A leucine exposed on a helix was the most distinctive residue of the site, lying beside a strand and loop that offered backbone groups for hydrogen bonding. The target was a VOC domain-containing protein from Pseudomonadota, and the binder was a nanobody. All structures and outcomes described here were computed, and none was measured.

Target sequence: MEADEKINYLELPAKDLAAIKRFYQDAFDWQFVDYGDEYCAFNDGAINGGFYQADIRSSYQSGGALIVLYSKQLEQTAAKVLNHGGTIVKAIFTFPGGRRFHFSDPNGNELAVWSDK

Starting nanobody: DVQLVESGGGLVQAGGSLRLSCAASGFTLSDYNMYWGRQAPGKGREWVSGIFSEEDIKAYASSVKGRFTISRDNAKNTLYLQMNNLKPEDTALYYCVKELNTEDEEVSEDSNNFYWGQGTQVTVSS

Here is the predicted structure of the unmutated complex.
Amino acid sequence: MEADEKINYLELPAKDLAAIKRFYQDAFDWQFVDYGDEYCAFNDGAINGGFYQADIRSSYQSGGALIVLYSKQLEQTAAKVLNHGGTIVKAIFTFPGGRRFHFSDPNGNELAVWSDK
Amino acid sequence: DVQLVESGGGLVQAGGSLRLSCAASGFTLSDYNMYWGRQAPGKGREWVSGIFSEEDIKAYASSVKGRFTISRDNAKNTLYLQMNNLKPEDTALYYCVKELNTEDEEVSEDSNNFYWGQGTQVTVSS
Repeated sequence: MEADEKINYLELPAKDLAAIKRFYQDAFDWQFVDYGDEYCAFNDGAINGGFYQADIRSSYQSGGALIVLYSKQLEQTAAKVLNHGGTIVKAIFTFPGGRRFHFSDPNGNELAVWSDK
Repeated sequence: DVQLVESGGGLVQAGGSLRLSCAASGFTLSDYNMYWGRQAPGKGREWVSGIFSEEDIKAYASSVKGRFTISRDNAKNTLYLQMNNLKPEDTALYYCVKELNTEDEEVSEDSNNFYWGQGTQVTVSS
């Protein structure tokens, strides 16, 4: 049952859909379904989303919405990002509620991961 | 003051080995996540390997897995990169990289919170 008027679906661009699926599958165990050659849908166990083929990227610096994942083991998550072809674009920093880092997926989309641990 | 001094670069034949060193001063190396980065001619900077302060968790770019090993010697305050089976594609300026920390350093949303050394050149001939 969908929650009325709540955030329900996320969309991000990717130039190379195969590469982007591999990254999120391997690093975060996201599940994918293809809809033709120019779109794939995902589910991360909590929310649905999709990647559309485009030669652009989602940028936090340009004011795009920042997708923030939660992790119980922040350093292990940072290592998974590096191991699977992502990059760390902002190192782990502390804020009053915990710690956070930012990464770029293989398309250059910027996301973050936070932890209260 | 924080300083990172890379050494150990040079010219090497394909298939050869080099060990890079990064002597750190001004901070305790084991307290920080540390990385090696590189920049090949005409390309942007890329991450090569990382070693994380928690449990010494190690990560490697796919292009170097199985060939490169990151390590550190806390008594010498030194980070290492052992590079084996070098390929011409590994030719680059290699940088030691330190993560900034909110307890000891200014951290901002507009910085990427990394401190990069000056780099050491590695050239792999075919």

Residues are numbered sequentially along each chain, not by an antibody convention. At the outset, the target's Leu82 was surrounded by the binder's Tyr35, Trp47, Phe52 and Ala59, while CDR3 lay along target residues Ile88 to Phe93. Each step was compared with the parent sequence, meaning the best design up to that point, and its changes were discarded unless stated otherwise.

Step 1 combined E99L, D110F and F114Y in CDR3, and predicted binding was greatly reduced. Glu99 had hydrogen-bonded to the backbone of the target's Ile92, Phe114 had rested against target residues Ile88, Lys90 and Ala91, and Asp110 had only grazed Lys90. The variant could not be placed reliably. A leucine side chain cannot hydrogen-bond and tyrosine's hydroxyl needs extra room, but the loss could not be assigned to any one change.

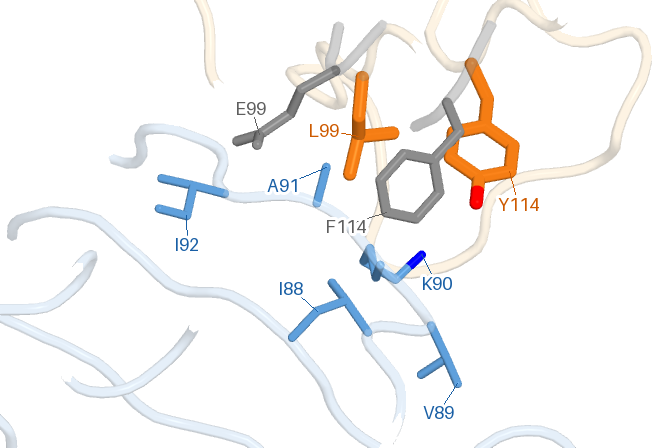
F114Y and E99L are laid onto the parent's pose beside target residues Ile88 to Ile92, with old side chains gray, new ones orange and target residues blue. Here and below, any dashes link polar atoms that lie close in one sampled model; a bond that most other predictions lack is treated as absent in the text.

Step 2, D104M, improved predicted binding, and the variant became the parent sequence. Asp104 in CDR3 had made no lasting contact, whereas methionine lay against the target's Phe93 and Phe95 and formed a backbone hydrogen bond with Thr94. A flexible, nonpolar side chain probably suited these aromatic rings better than a carboxylate did. Nearby, hydrogen bonding to the target's Ala91 passed from the binder's Asn112 to Asn113.

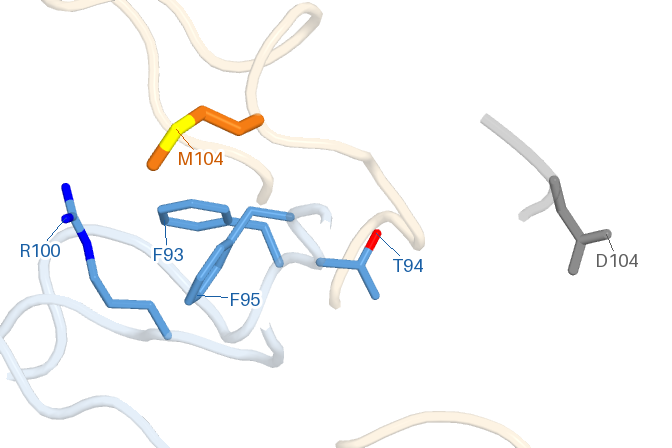
D104M is shown with target residues Phe93, Thr94, Phe95 and Arg100, with the old binder laid onto the new pose.

In step 3, T102W came out behind in the prediction. Thr102 in CDR3 had paired its backbone with that of the target's Thr94, while tryptophan leaned on that residue without the hydrogen bond. Losing the pairing may have outweighed the bonds regained elsewhere with the target's Asn83 and Ala91.

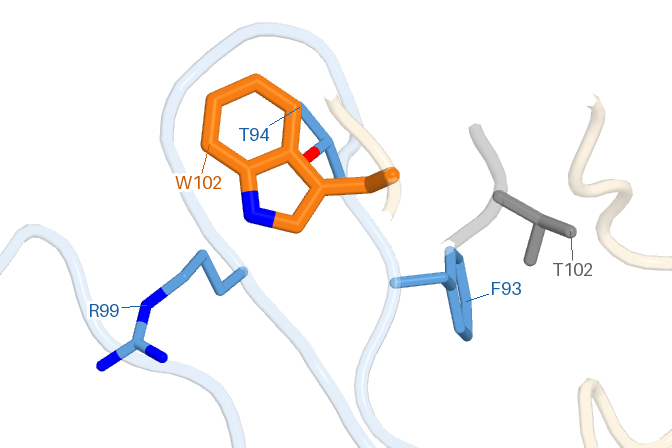
T102W is shown beside the target's Phe93 and Thr94.

Step 4, E99Q, gave a predicted loss. In the parent sequence, Glu99 touched only the target's Ala91. Glutamine kept that contact, reached Ile92 and hydrogen-bonded to its backbone, as an amide is well able to do. These added contacts did not explain the result.

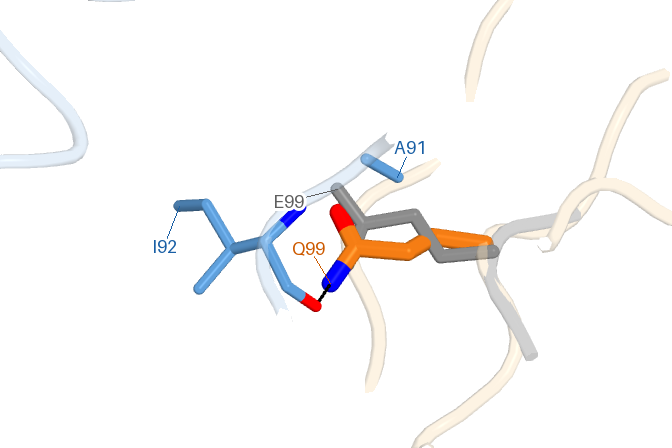
E99Q is shown with the target's Ala91 and Ile92.

Step 5 brought T102W, V107Y and S108N into CDR3 and was predicted to diminish binding. Trp102 kept the backbone pairing with the target's Thr94 this time. However, Val107 had spanned the target's Lys90 and Phe93, while tyrosine met only Lys90, and Asn108 lacked the bond that serine's backbone had made to that lysine. Either loss could have contributed.

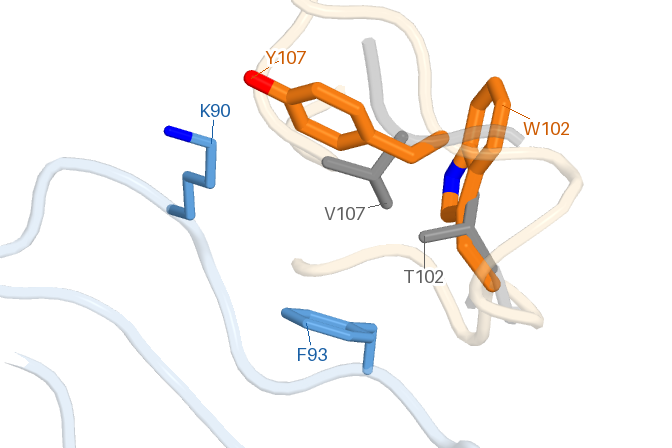
T102W and V107Y are shown near the target's Lys90 and Phe93.

With F52G, S108P and N113D, step 6 fell far behind in the prediction and yielded no dependable complex. Phe52 in CDR2 had covered Glu75, Ala78, Ala79 and Leu82 on the target helix, which glycine has no side chain to do. Proline would restrict the backbone where Ser108 had bonded to the target's Lys90, and aspartate lacks the amide donor available to Asn113 for its bond to the target's Ala91 backbone. These possible costs could not be separated.

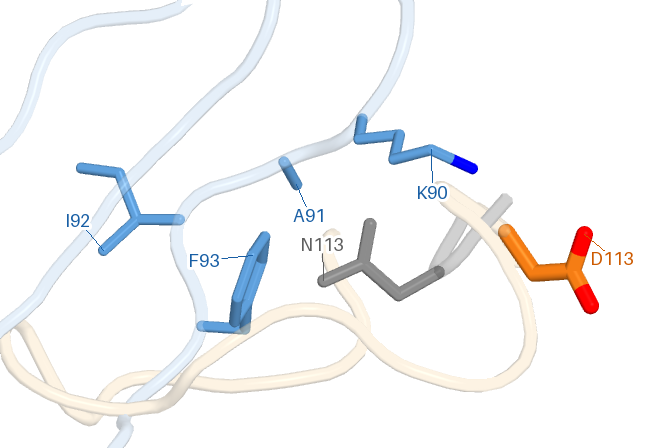
N113D is laid onto the parent's pose beside target residues Lys90 to Phe93.

Step 7 made F52L alone, producing a large predicted loss. The nanobody no longer had a well-defined position on the target. Since leucine is also hydrophobic, the helix face around the target's small Ala78 and Ala79 seemed to need the breadth of the phenyl ring as well as its nonpolar character.

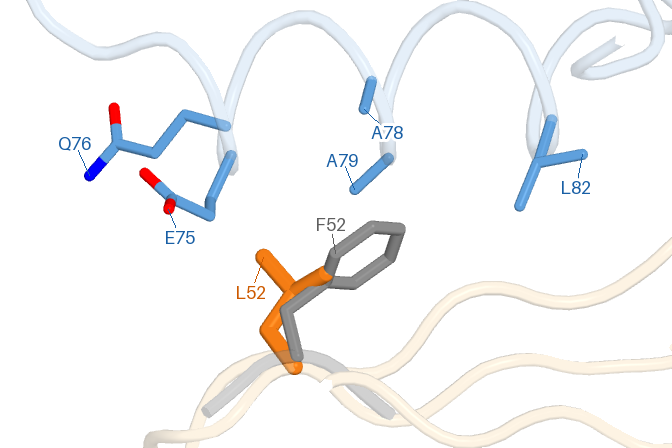
F52L is laid onto the parent's pose with target residues Glu75, Gln76, Ala78, Ala79 and Leu82.

After M104E in step 8, the nanobody was less likely to bind, by the model. Glutamate made no persistent contact, giving up methionine's hold on the target's Phe93 and Phe95 and the backbone bond to Thr94. It thus resembled the original aspartate, supporting the inference that this aromatic patch preferred a nonpolar partner to an acidic one.

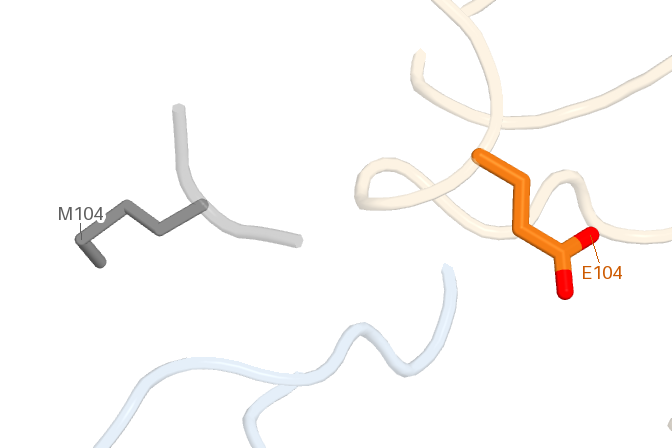
M104E is shown with the old binder laid onto the new pose and no target residue near enough to draw.

Step 9 combined T102W, E103S and N113G for a predicted gain, and all three changes were carried forward. Trp102 now stretched along target residues Lys90 to Phe93, hydrogen-bonded to the backbones of Ala91 and Ile92, and retained the pairing with Thr94. Ser103, like the glutamate before it, only skimmed the target. Gly113 gave up asparagine's bond to the target's Ala91, while the binder's Asn112 regained its own. Removing the side chain at 113 may have made room for tryptophan, although this step alone could not apportion credit.

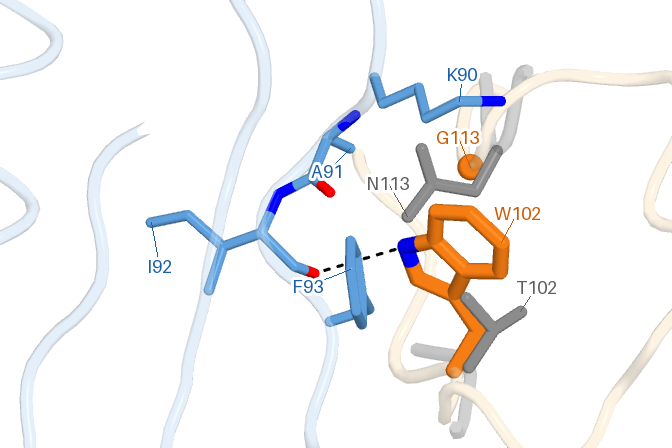
T102W and N113G are shown along target residues Lys90 to Phe93.

Predicted binding was sharply reduced by F114M in step 10. The binder's phenyl ring had bridged the target's Ile88, Lys90 and Ala91, whereas methionine reached only Ala91. The binder's Tyr35 also left the target's Leu82, and Trp47 lost its bond to the target's Ile88 backbone, suggesting that the ring helped seat the wider interface.

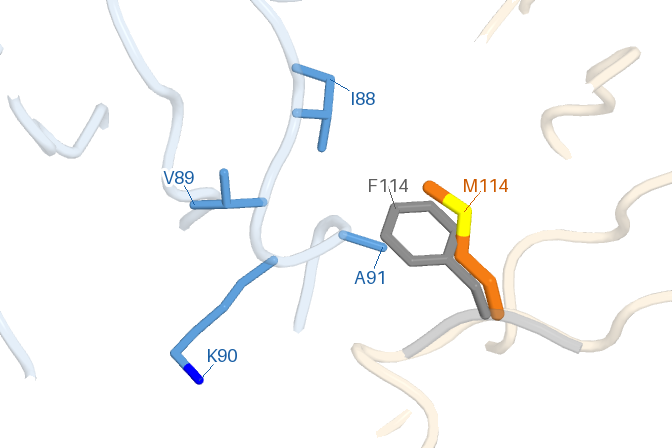
F114M is shown beside target residues Ile88 to Ala91.

Step 11, comprising F52S, E55G and W102V, left the nanobody far less likely to bind, by the model. No trustworthy arrangement emerged. Glu55 in CDR2 had merely brushed the target's Gln76, but Phe52 and Trp102 had both made broad contacts. A small, polar serine would cover the helix poorly, making it a plausible but unproven cause.

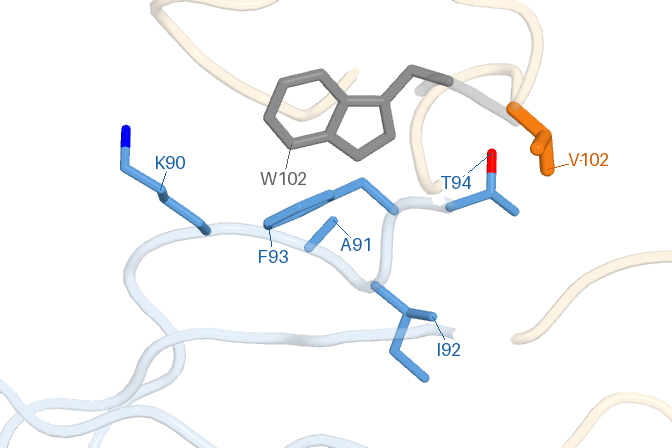
W102V is laid onto the parent's pose beside target residues Lys90 to Thr94.

In step 12, F114V was predicted to diminish binding severely, and the geometry of the complex became uncertain. Short, branched valine probably could not span the target strand from Ile88 to Ala91 as phenylalanine had. As with methionine, being nonpolar was apparently insufficient here.

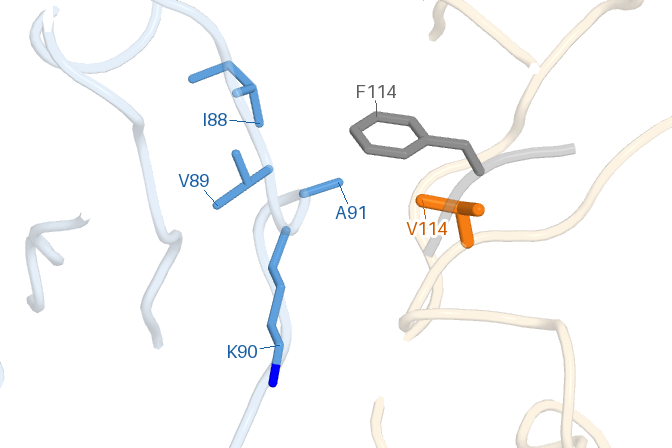
F114V is shown with the target's Ile88, Val89, Lys90 and Ala91.

Step 13, G113N, came out behind in the prediction. The restored asparagine again touched the target's Ala91 and bonded to its backbone, but the binder's Trp102 lost its contact with Ala91 and its bonds to the Ala91 and Ile92 backbones. The two side chains appeared to compete for the same stretch of target. This reversal isolated a benefit of glycine, at least alongside Trp102.

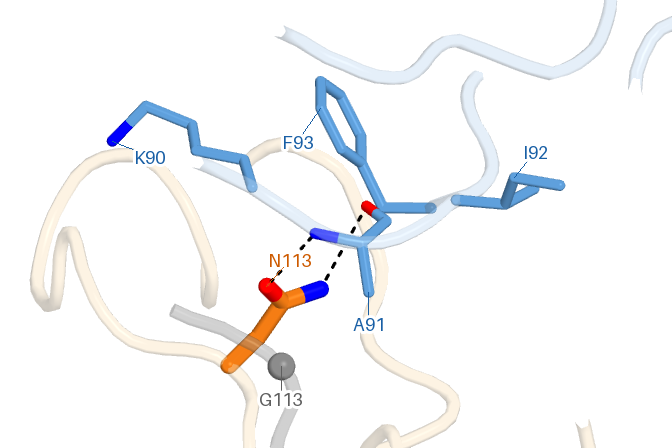
G113N is shown near target residues Lys90 to Phe93.

Step 14 introduced Y35P in CDR1, with a large predicted loss. Tyr35 had pressed against the target's Leu82, and the variant found no convincing placement. Proline removes both the aromatic ring and a backbone hydrogen-bond donor, so it may have disturbed the nanobody's fold as well as this contact.

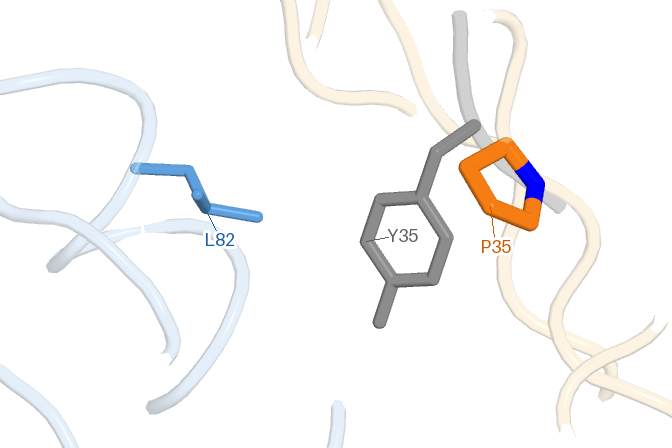
Y35P is shown beside the target's Leu82.

Y35I, F52M and S103K together greatly reduced predicted binding in step 15. The first two replaced aromatic rings around the target's Leu82 with smaller aliphatic side chains, while the third put a positive charge at the fringe of the target's Phe93 and Thr94. The new contacts could not be established. Losing the rings was a likely cause, given the earlier single changes at those positions.

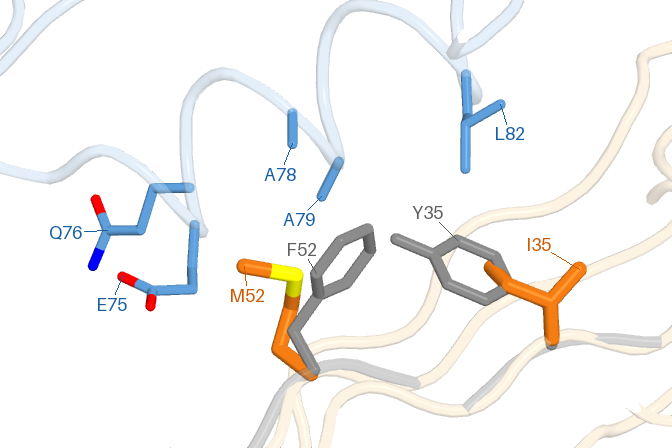
F52M and Y35I are laid onto the parent's pose with target residues Glu75, Gln76, Ala78, Ala79 and Leu82.

Step 16 made W102V alone, which came out ahead in the prediction and was kept. Valine retained the backbone pairing with the target's Thr94 but shed all of tryptophan's contacts from Lys90 to Phe93, so the contacts did not explain the gain. One possibility is that valine, which favors an extended backbone, supported the pairing with less strain. The result also pointed away from W102V as the cause of the loss in step 11.

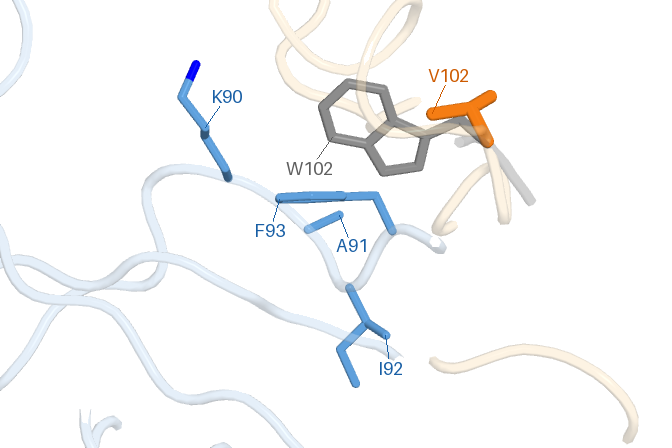
W102V is shown along target residues Lys90 to Thr94.

With A59I in step 17, the nanobody was much less likely to bind, by the model. Ala59 in CDR2 had nestled against the target's Ala79 and Leu82, and the variant could not be positioned with any certainty. Isoleucine was probably too bulky for a space that fitted a methyl group.

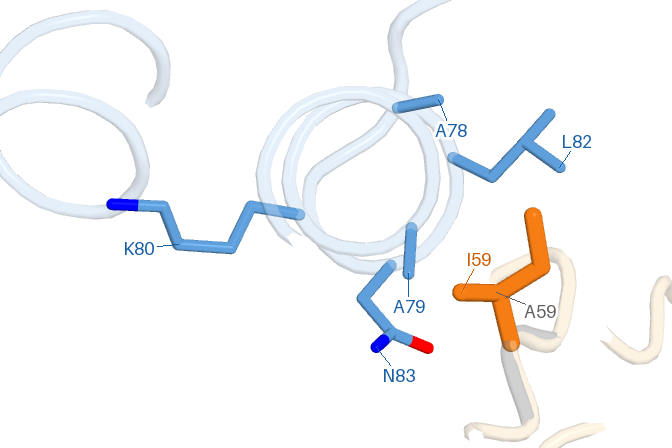
A59I is laid onto the parent's pose near the target's Ala79, Leu82 and Asn83.

Step 18, F52I, gave a large predicted loss. Isoleucine still met the target's Glu75 and Ala79 but missed Ala78 and Leu82, and the binder's Phe114 lost touch with the target's Lys90. New hydrogen bonds elsewhere, to target residues Asn83, Val89 and Ile92, did not compensate. As with leucine, a branched side chain seemed a poor substitute for a flat ring across this helix.

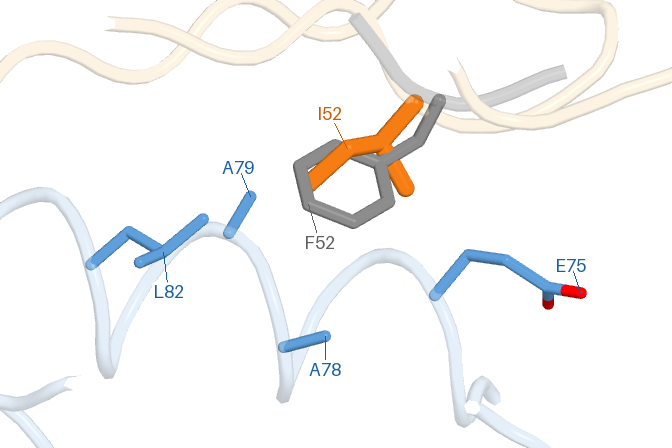
F52I is shown with the target's Glu75, Ala78, Ala79 and Leu82.

The best design overall came from step 16 and differed from the start by T102V, E103S, D104M and N113G, all in CDR3. Its predicted binding was greatly improved over that of the starting nanobody, and its interface was modelled with confidence.

Final nanobody: DVQLVESGGGLVQAGGSLRLSCAASGFTLSDYNMYWGRQAPGKGREWVSGIFSEEDIKAYASSVKGRFTISRDNAKNTLYLQMNNLKPEDTALYYCVKELNVSMEEVSEDSNGFYWGQGTQVTVSS

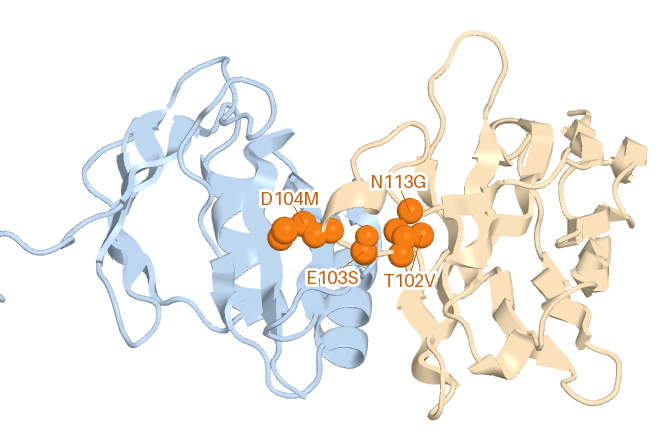
The whole final complex is shown with the target pale blue, the binder pale orange and the side chains that differ from the start as orange spheres.

Taken together, the predictions favored a binder that gripped the target's helix, strand and loop at once. Around the target's Leu82, they favored keeping the binder's aromatic Tyr35 and Phe52 and its small Ala59, alongside Trp47, which was never varied. The target strand from Ile88 to Ala91 was best served by phenylalanine at binder position 114. At the loop, they favored a nonpolar methionine at binder position 104 against the target's Phe93 and Phe95, with the backbones of Val102 and Met104 bonded to the target's Thr94. Valine was preferred to tryptophan at 102 and glutamate to glutamine at 99. Glycine was preferred at 113 beside Trp102, while Ser103 was never assessed alone. The predictions argued against aliphatic replacements at binder positions 52 and 114, proline at 35, bulk at 59 and acidic residues at 104, and against judging a change simply by the contacts it added.